# Redesigning a minibinder against elongation factor 1-beta

The target is elongation factor 1-beta from Candidatus Marsarchaeota.

Target sequence: MAKGKVVVVAKIYPKDINTDRNMILQLLSLKLNGIAEIKKVEEEPIAFGLVALKLHMVLPEDTEGGTDVIENAASSIELISNVEITHVYRL

Starting binder sequence: SENMPPEERERRMRETSIREARALQKVYRNMLKAGSDPETVESILADAKEFEAKSRRAGSYEELVRIKDEAGERFQRKVREYRERLAQ

Computed backbone of the complex, before any changes:
Amino acid sequence: MAKGKVVVVAKIYPKDINTDRNMILQLLSLKLNGIAEIKKVEEEPIAFGLVALKLHMVLPEDTEGGTDVIENAASSIELISNVEITHVYRL
Amino acid sequence: SENMPPEERERRMRETSIREARALQKVYRNMLKAGSDPETVESILADAKEFEAKSRRAGSYEELVRIKDEAGERFQRKVREYRERLAQ
């Protein structure tokens, strides 16, 4: 029986306006290698030069821990101040 | 700007400033929940609330511009002060 996939949309907030967002993407991609595929990356300006990353990630729907794998990966990256899961939907 | 009626220019500026102020509040409220430097985060959150309040009550486009400029300067100053504390 084929397993479905889910899309997890998350906002990644850097620690401040000077944080290197490309470095965040590189580190998160490494942490998620073999776990989730980053399908789409958007930048969401907040205000006054602060920019969040909005990531669309695909992972198997039966992933142990669900979205925790994404939150845990992000929490290990010192450049990130917070992660917000905004949407989860099945493909 | 000059291609837009004065009332619409003011309305758009107010709406944009309020949206930005509320987005900042959401960001910094989430940072408080995560336990990040509460002194700095509370201070920035307070500024974002004041930015929203001032923008809602401003009586002109020029006042809205001044409010946004002041809010931006305060935000950037506090971010800089935070980074300086982390350096030592």
């Amino acid at each position: 029986m084929a397993k479905g996939k889910v899309v997890v949309v998350a906002k990644i907030y850097p620690k401040d306006i000077n944080t290197d967002r490309n470095m965040i993407l590189q580190l998160l991609s490494l942490k998620l290698n073999g776990i989730a595929e980053i399908k789409k990356v958007e930048e969401e300006p907040i205000a006054f030069g602060l920019v969040a990353l909005k990531l669309h990630m695909v992972l198997p729907e039966d992933t142990e821990g669900g979205t925790d794998v994404i939150e845990n990966a992000a929490s290990s990256i010192e450049l990130i101040s917070n992660v917000e899961i905004t949407h989860v939907y099945r493909l | 700007s000059e291609n837009m009626p004065p009332e619409e220019r003011e309305r758009r500026m107010r709406e944009t400033s309020i949206r930005e102020a509320r987005a900042l509040q959401k960001v910094y409220r989430n940072m408080l929940k995560a336990g990040s430097d509460p002194e700095t985060v509370e201070s920035i959150l307070a500024d974002a609330k004041e930015f929203e309040a001032k923008s809602r009550r401003a009586g002109s486009y020029e006042e809205l511009v001044r409010i946004k400029d002041e809010a931006g300067e305060r935000f950037q100053r506090k971010v800089r002060e935070y980074r300086e504390r982390l350096a030592q």

All structures and outcomes here come from computational prediction, and none has been confirmed by experiment.

## A23L, A34S and F75R

This candidate is a poorer predicted binder than the starting design, which remains the reference, meaning the best design so far. In the binder's helix 3, F75 lies against target I17 and F48. In helix 1, A23 only grazes target I46, and A34 has no steady partner.

After the replacements, the binder cannot be placed with confidence. Putting a charged arginine between hydrophobic side chains is a plausible cause, though its effect cannot be separated from the other changes.

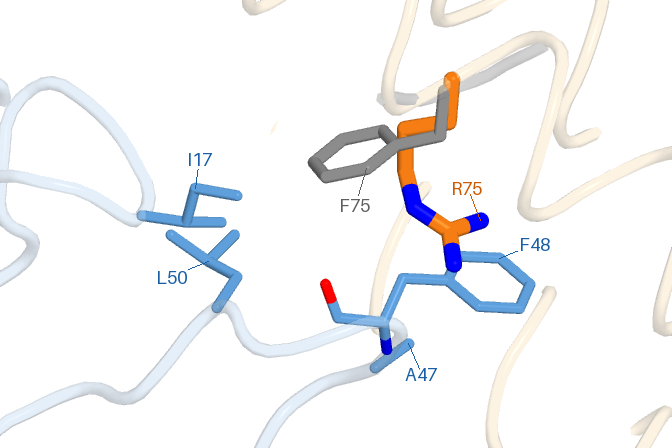
F75R laid onto the earlier pose, with the old side chain in gray, the new one in orange and target I17, A47, F48 and L50 in blue. Throughout, dashed lines are the polar contacts of just the one model drawn; the text counts only contacts that most of the models share.

## L24G and V27A

Trimming these helix 1 residues gives a poorer predicted binder, so the reference stands. Binder L24 originally covers target A47 and F48, while V27 meets target Y13. The candidate has no reliable pose. Both replacements remove hydrophobic surface, and glycine also tends to destabilize a helix, so either may contribute.

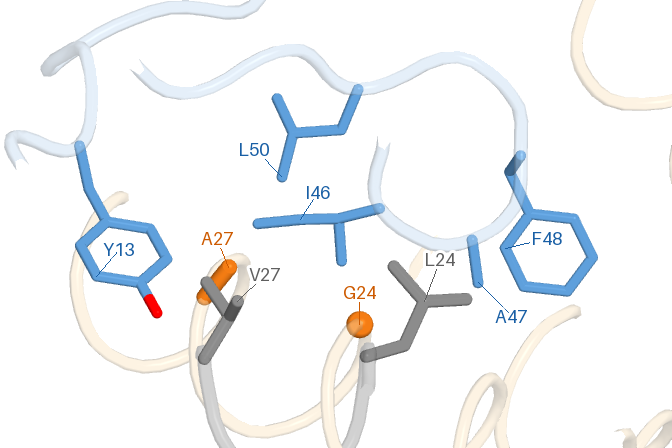
L24G and V27A beside target Y13, I46, A47, F48 and L50.

## N30F and K68Y

The result is a far better predicted binder, and it becomes the reference with both replacements carried forward. Binder N30 only brushed target N82, whereas F30 rests against both Y13 and N82. At binder position 68, tyrosine keeps the contact that lysine made with target F48.

Nearby, binder V27 gains target L50, Y28 gains target I17, and M31 trades target S81 for P14. The new rings probably suit the target's aromatic Y13 and F48 by offering broad surfaces to lie against, but neither can be credited alone.

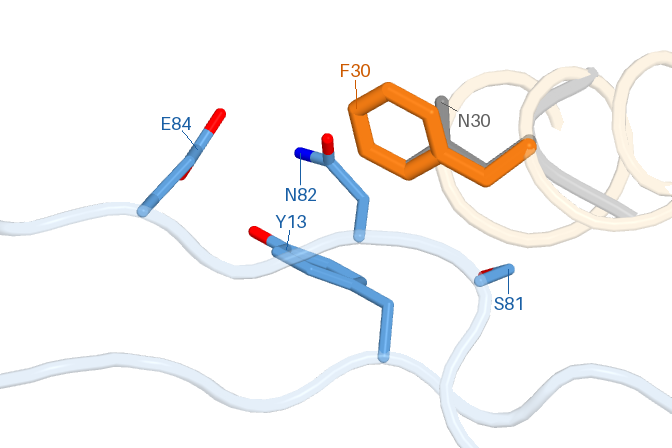
N30F near target Y13, S81, N82 and E84, with the old binder laid onto the new pose.

## M31S and F75L

This pair makes a far poorer predicted binder and is dropped. In the reference, binder M31 stretches along target P14, K15, D16 and I17, while the much shorter serine only skims K15 and S81. Binder L75 still meets target F48, but its other partner is I17, where F75 had L50.

Other contacts rearrange, and binder S36 loses its hydrogen bond to target D16. A likely reading is that this target loop needs the reach of a long, flexible side chain, although losing the ring at 75 may also matter.

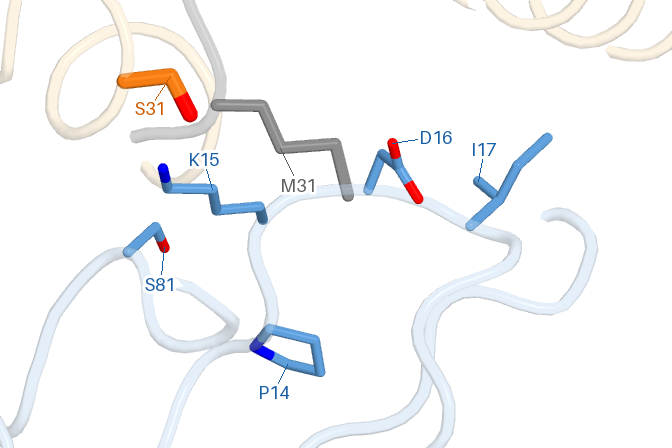
M31S alongside target P14, K15, D16, I17 and S81.

## F30S and Q76I

The candidate is a far poorer predicted binder, leaving the reference unchanged. Binder F30 sat against target Y13 and N82, but serine makes only glancing contact with N82 and E84. Binder Q76 donated a hydrogen bond to the backbone of target F48. An isoleucine side chain cannot do that, and I76 leans on target I17 instead.

The pose shifts, breaking the salt bridge from binder K26 to target E84. New contacts, including a salt bridge from binder R83 to target D16, apparently fail to compensate.

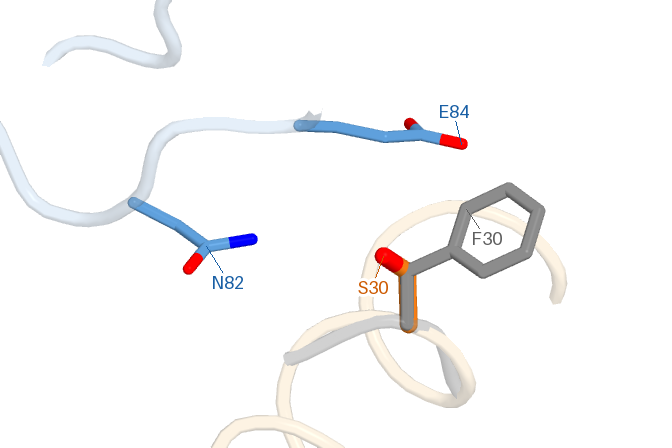
F30S near target N82 and E84, with the old binder laid onto the new pose.

## E20L, F30Y and S36K

Together these yield a far poorer predicted binder, and none is kept. In the reference, binder E20 touches target A47, F30 meets target Y13 and N82, and the loop residue S36 hydrogen bonds to target D16.

Lysine might seem a natural partner for that aspartate, but it is much longer than serine and could also come near target K15. With no dependable pose for the candidate, the contacts cannot identify the cause.

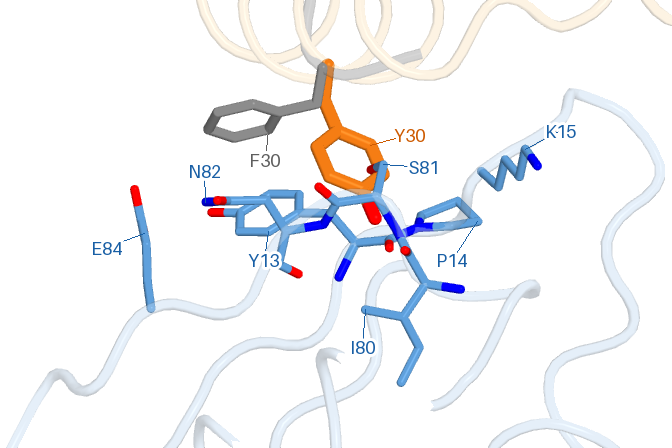
F30Y laid onto the earlier pose among target residues including Y13, S81, N82 and E84.

## A34D and F75I

A far poorer predicted binder results, and the reference holds. Binder A34 had nestled against target K15 and S81, with F75 against target F48 and L50. The candidate's placement is too uncertain to show new contacts.

Aspartate may be costly to bury in the space alanine occupied, even beside a lysine. Isoleucine stays hydrophobic, but its branched shape may be a poor substitute for a flat ring.

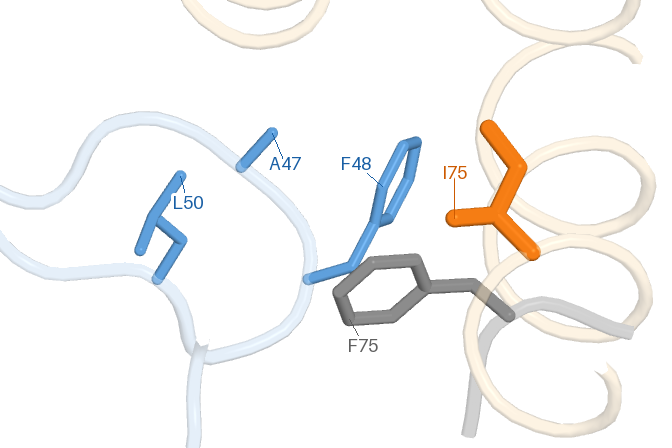
F75I next to target A47, F48 and L50.

## Y82F, R83E and L86F

This candidate is about as good a predicted binder as the reference, which stays in place. Binder F82 gives up tyrosine's hydrogen bond to target D16, keeps I17 and adds N18. Binder E83 loses arginine's hydrogen bond to target N18, and F86 only grazes the N18 that leucine lay against.

Meanwhile, binder S36 gains a hydrogen bond to the backbone of target K15. Either the polar contacts at this end of helix 3 are dispensable, or gains and losses cancel.

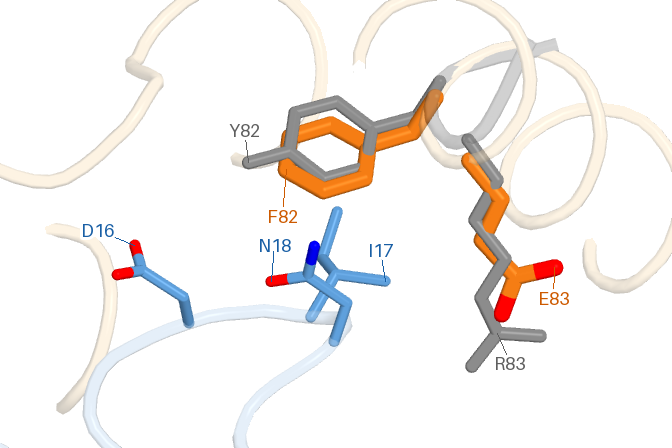
Y82F and R83E facing target D16, I17 and N18.

## L24Q, V27H and A71R

These replacements produce a far poorer predicted binder and are discarded. All of the original residues make nonpolar contacts: binder L24 with target A47 and F48, V27 with target Y13 and L50, and A71 with target F48.

No trustworthy pose emerges afterward. Polar and charged groups must shed water to enter an interface, and this hydrophobic patch probably offers them little in return.

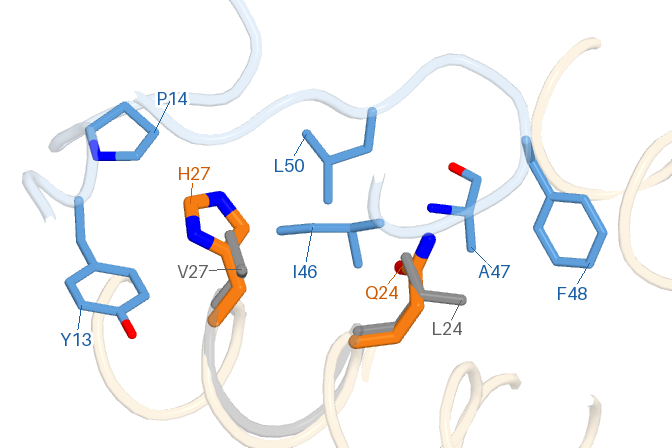
V27H and L24Q laid onto the earlier pose near target Y13, P14, I46, A47, F48 and L50.

## A34L, G72L and R83S

Against the reference, this is a far poorer predicted binder, so it goes no further. Binder L72 does settle on target F48, which glycine scarcely reached. However, L34 loses alanine's contacts with target K15 and S81 and merely brushes N82, while S83 loses the hydrogen bond to target N18.

The pose shifts, and binder K26 parts from target E84. The larger leucines may be pushing the binder out of position, a reminder that a new local contact need not help the whole interface.

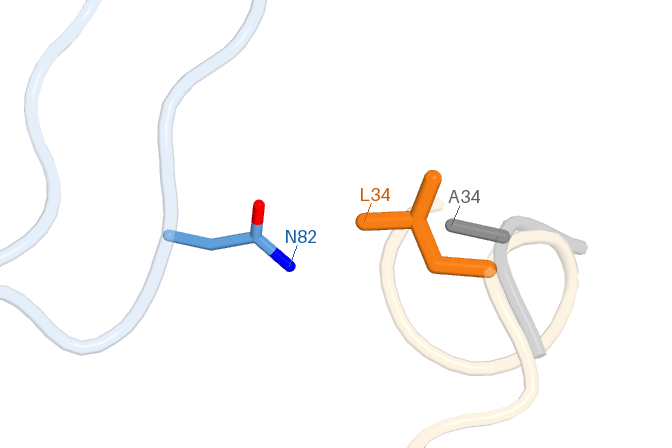
A34L near target N82, with the old binder laid onto the new pose.

## S36N, A71F and R83N

The candidate comes out a far poorer predicted binder and is set aside. In the reference, binder S36 and R83 hydrogen bond to target D16 and N18 respectively, and A71 sits against target F48.

The altered binder has no clear position on the target. Crowding is one possibility, since target F48 already has binder F51, Y68 and F75 around it and may leave no room for a ring at 71.

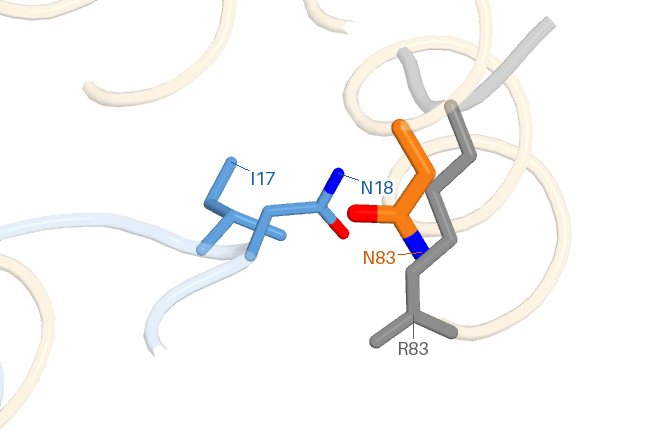
R83N laid onto the earlier pose beside target I17 and N18.

## E20Q, I44L and Y82R

This combination is a better predicted binder and becomes the reference, with all three replacements retained. Binder R82 turns tyrosine's hydrogen bond with target D16 into a salt bridge while staying against I17. In helix 2, L44 makes full contact with target I17, which isoleucine only skimmed. Binder Q20 touches target A47 just as glutamate did.

Binder L24 and V27 also gain target I46, and S36 moves its hydrogen bond from target D16 to the K15 backbone. Contacts from binder V27 to target L50 and binder Y28 to target I17 fade. Charge pairing and a closer fit around I17 could both explain the gain, but neither is tested alone.

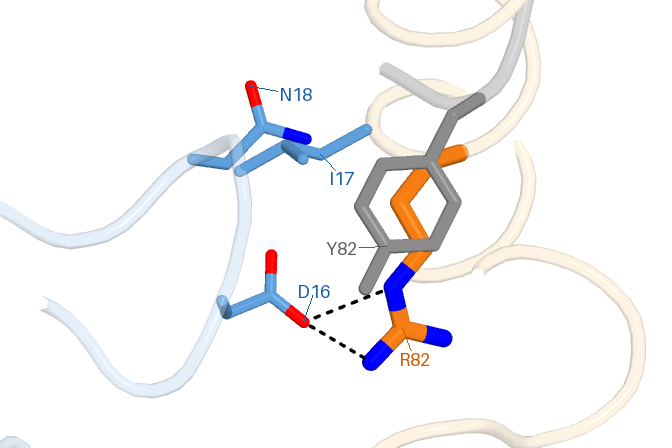
Y82R facing target D16, I17 and N18.

## L24Y and L44W

Enlarging both leucines gives a far poorer predicted binder, and the reference is unchanged. Binder L24 had fitted against target I46, A47 and F48, and L44 against target I17. The candidate cannot be positioned reliably. Rigid rings may simply be too bulky for one or both sites, however hydrophobic the surroundings.

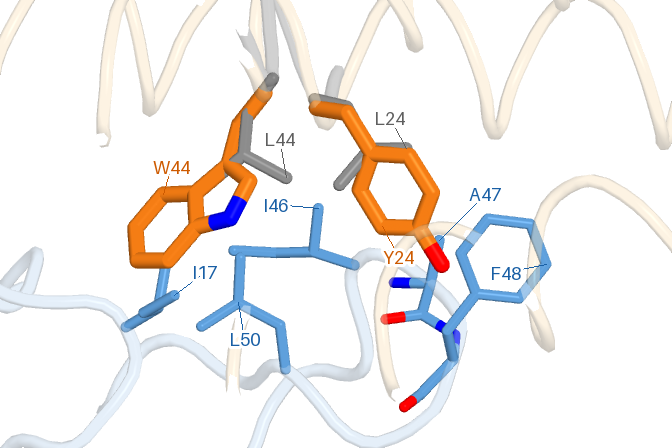
L24Y and L44W laid onto the earlier pose near target I17, I46, A47, F48 and L50.

## L24A, K26H and Q76L

This candidate is a far poorer predicted binder and is not kept. Binder A24 only grazes target I46, A47 and L50, where leucine covered I46, A47 and F48. Binder H26 loses the salt bridge to target E84, and L76 loses the hydrogen bond to the target F48 backbone. Neither finds another steady partner.

Each replacement removes a different kind of interaction, so the cost may be shared. New contacts from binder V27 and Y28 to target L50 do not appear to offset it.

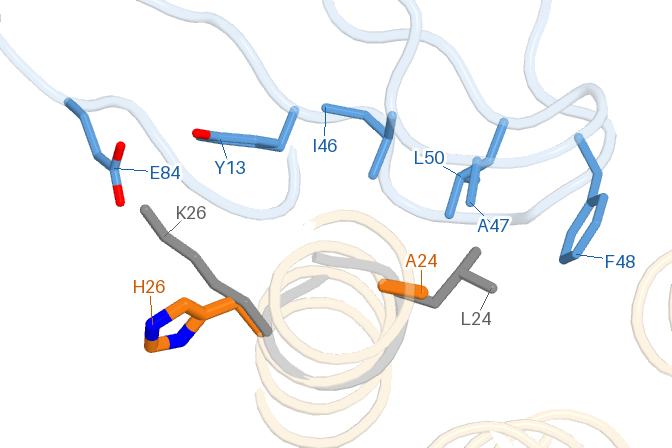
L24A and K26H with target Y13, I46, A47, F48, L50 and E84.

## Q20F, F30Y and F51W

The outcome is a far poorer predicted binder, so the reference stays. Binder F20 makes only light contact with target I46 and A47, where glutamine rested on A47, and R83 loses its hydrogen bond to target N18. Yet binder W51 keeps target F48, and Y30 keeps target Y13 and N82 while adding a hydrogen bond to E84.

These contacts do not explain so large a drop. Both candidates containing F30Y fare badly, but each carries other replacements too.

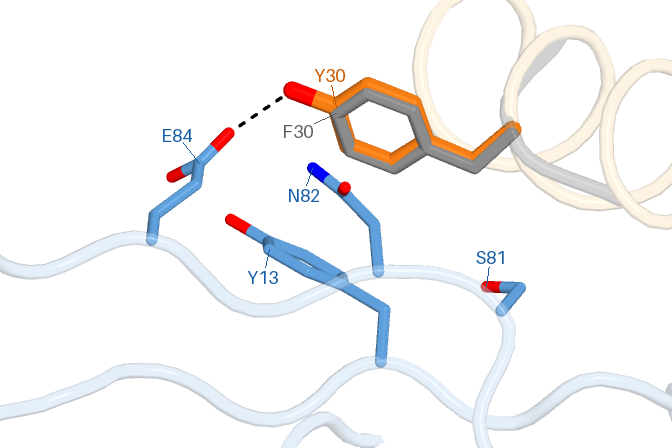
F30Y beside target Y13, S81, N82 and E84.

## Y28V, S36D and Y68V

These changes make a far poorer predicted binder and are left behind. Binder V28 loses tyrosine's faint contacts with target I17 and L50, and V68 hardly reaches target F48, which Y68 lay against. Binder D36 gives up serine's hydrogen bond to the target K15 backbone and has no steady contact, perhaps because target D16 repels it.

The losses spread, with binder L24 leaving target I46 and M31 leaving target P14 and K15. This suggests a looser fit across the site.

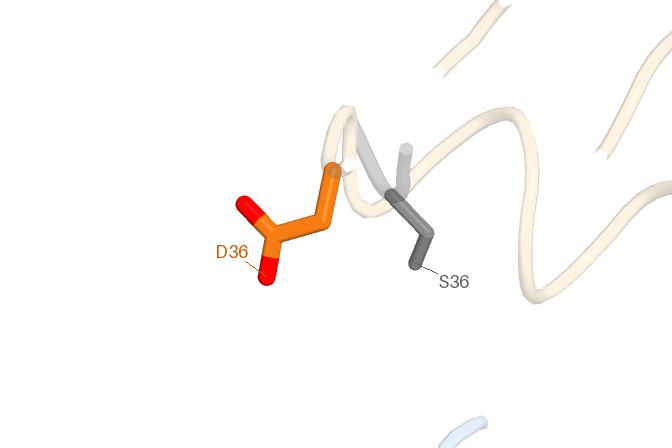
S36D with the old binder laid onto the new pose and no target residue close enough to be drawn.

## The final design: E20Q, N30F, I44L, K68Y and Y82R

The best design overall carries these five replacements. It is a far better predicted binder than the starting design, and its interface is modelled with confidence.

Final binder sequence: SENMPPEERERRMRETSIRQARALQKVYRFMLKAGSDPETVESLLADAKEFEAKSRRAGSYEELVRIYDEAGERFQRKVRERRERLAQ

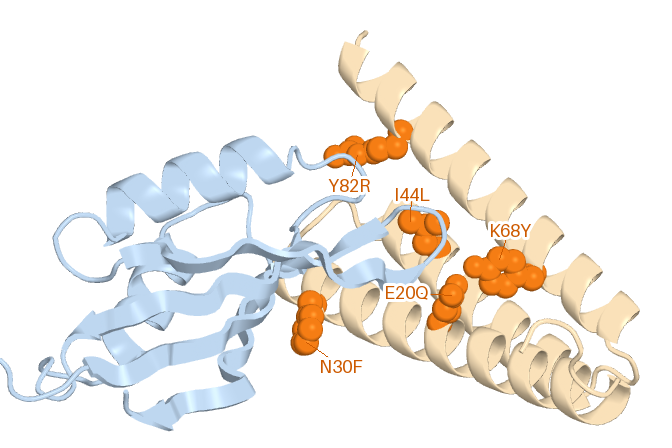
The whole final complex, with the target in pale blue, the binder in pale orange and the side chains that differ from the start as orange spheres.

## What this target wants from a binder

Because the replacements come in groups, preferences at single positions are inferences. The predictions favor a fitted hydrophobic cradle around target F48 and its neighbors I46, A47 and L50. The binder supplies aromatic rings at 51, 68 and 75, medium aliphatic side chains at 24 and 27, and a small alanine at 71. They also favor phenylalanine at binder position 30 against target Y13 and N82.

Along target P14 to N18, the favored binder has a long, flexible M31, a small A34 and L44 against target I17. Polar residues work best with a defined partner: binder K26 and R82 pair with target E84 and D16, while binder S36 and Q76 hydrogen bond to the backbones of target K15 and F48. The end of helix 3 appears more tolerant of change.

The predictions disfavor placing polar or charged groups in the cradle, shortening binder L24, F30, M31 or Y68, and exchanging the ring at 75 for an aliphatic side chain. They also argue against extra bulk at binder positions 24, 34, 36, 44 and 71, where size seems to matter as much as chemistry.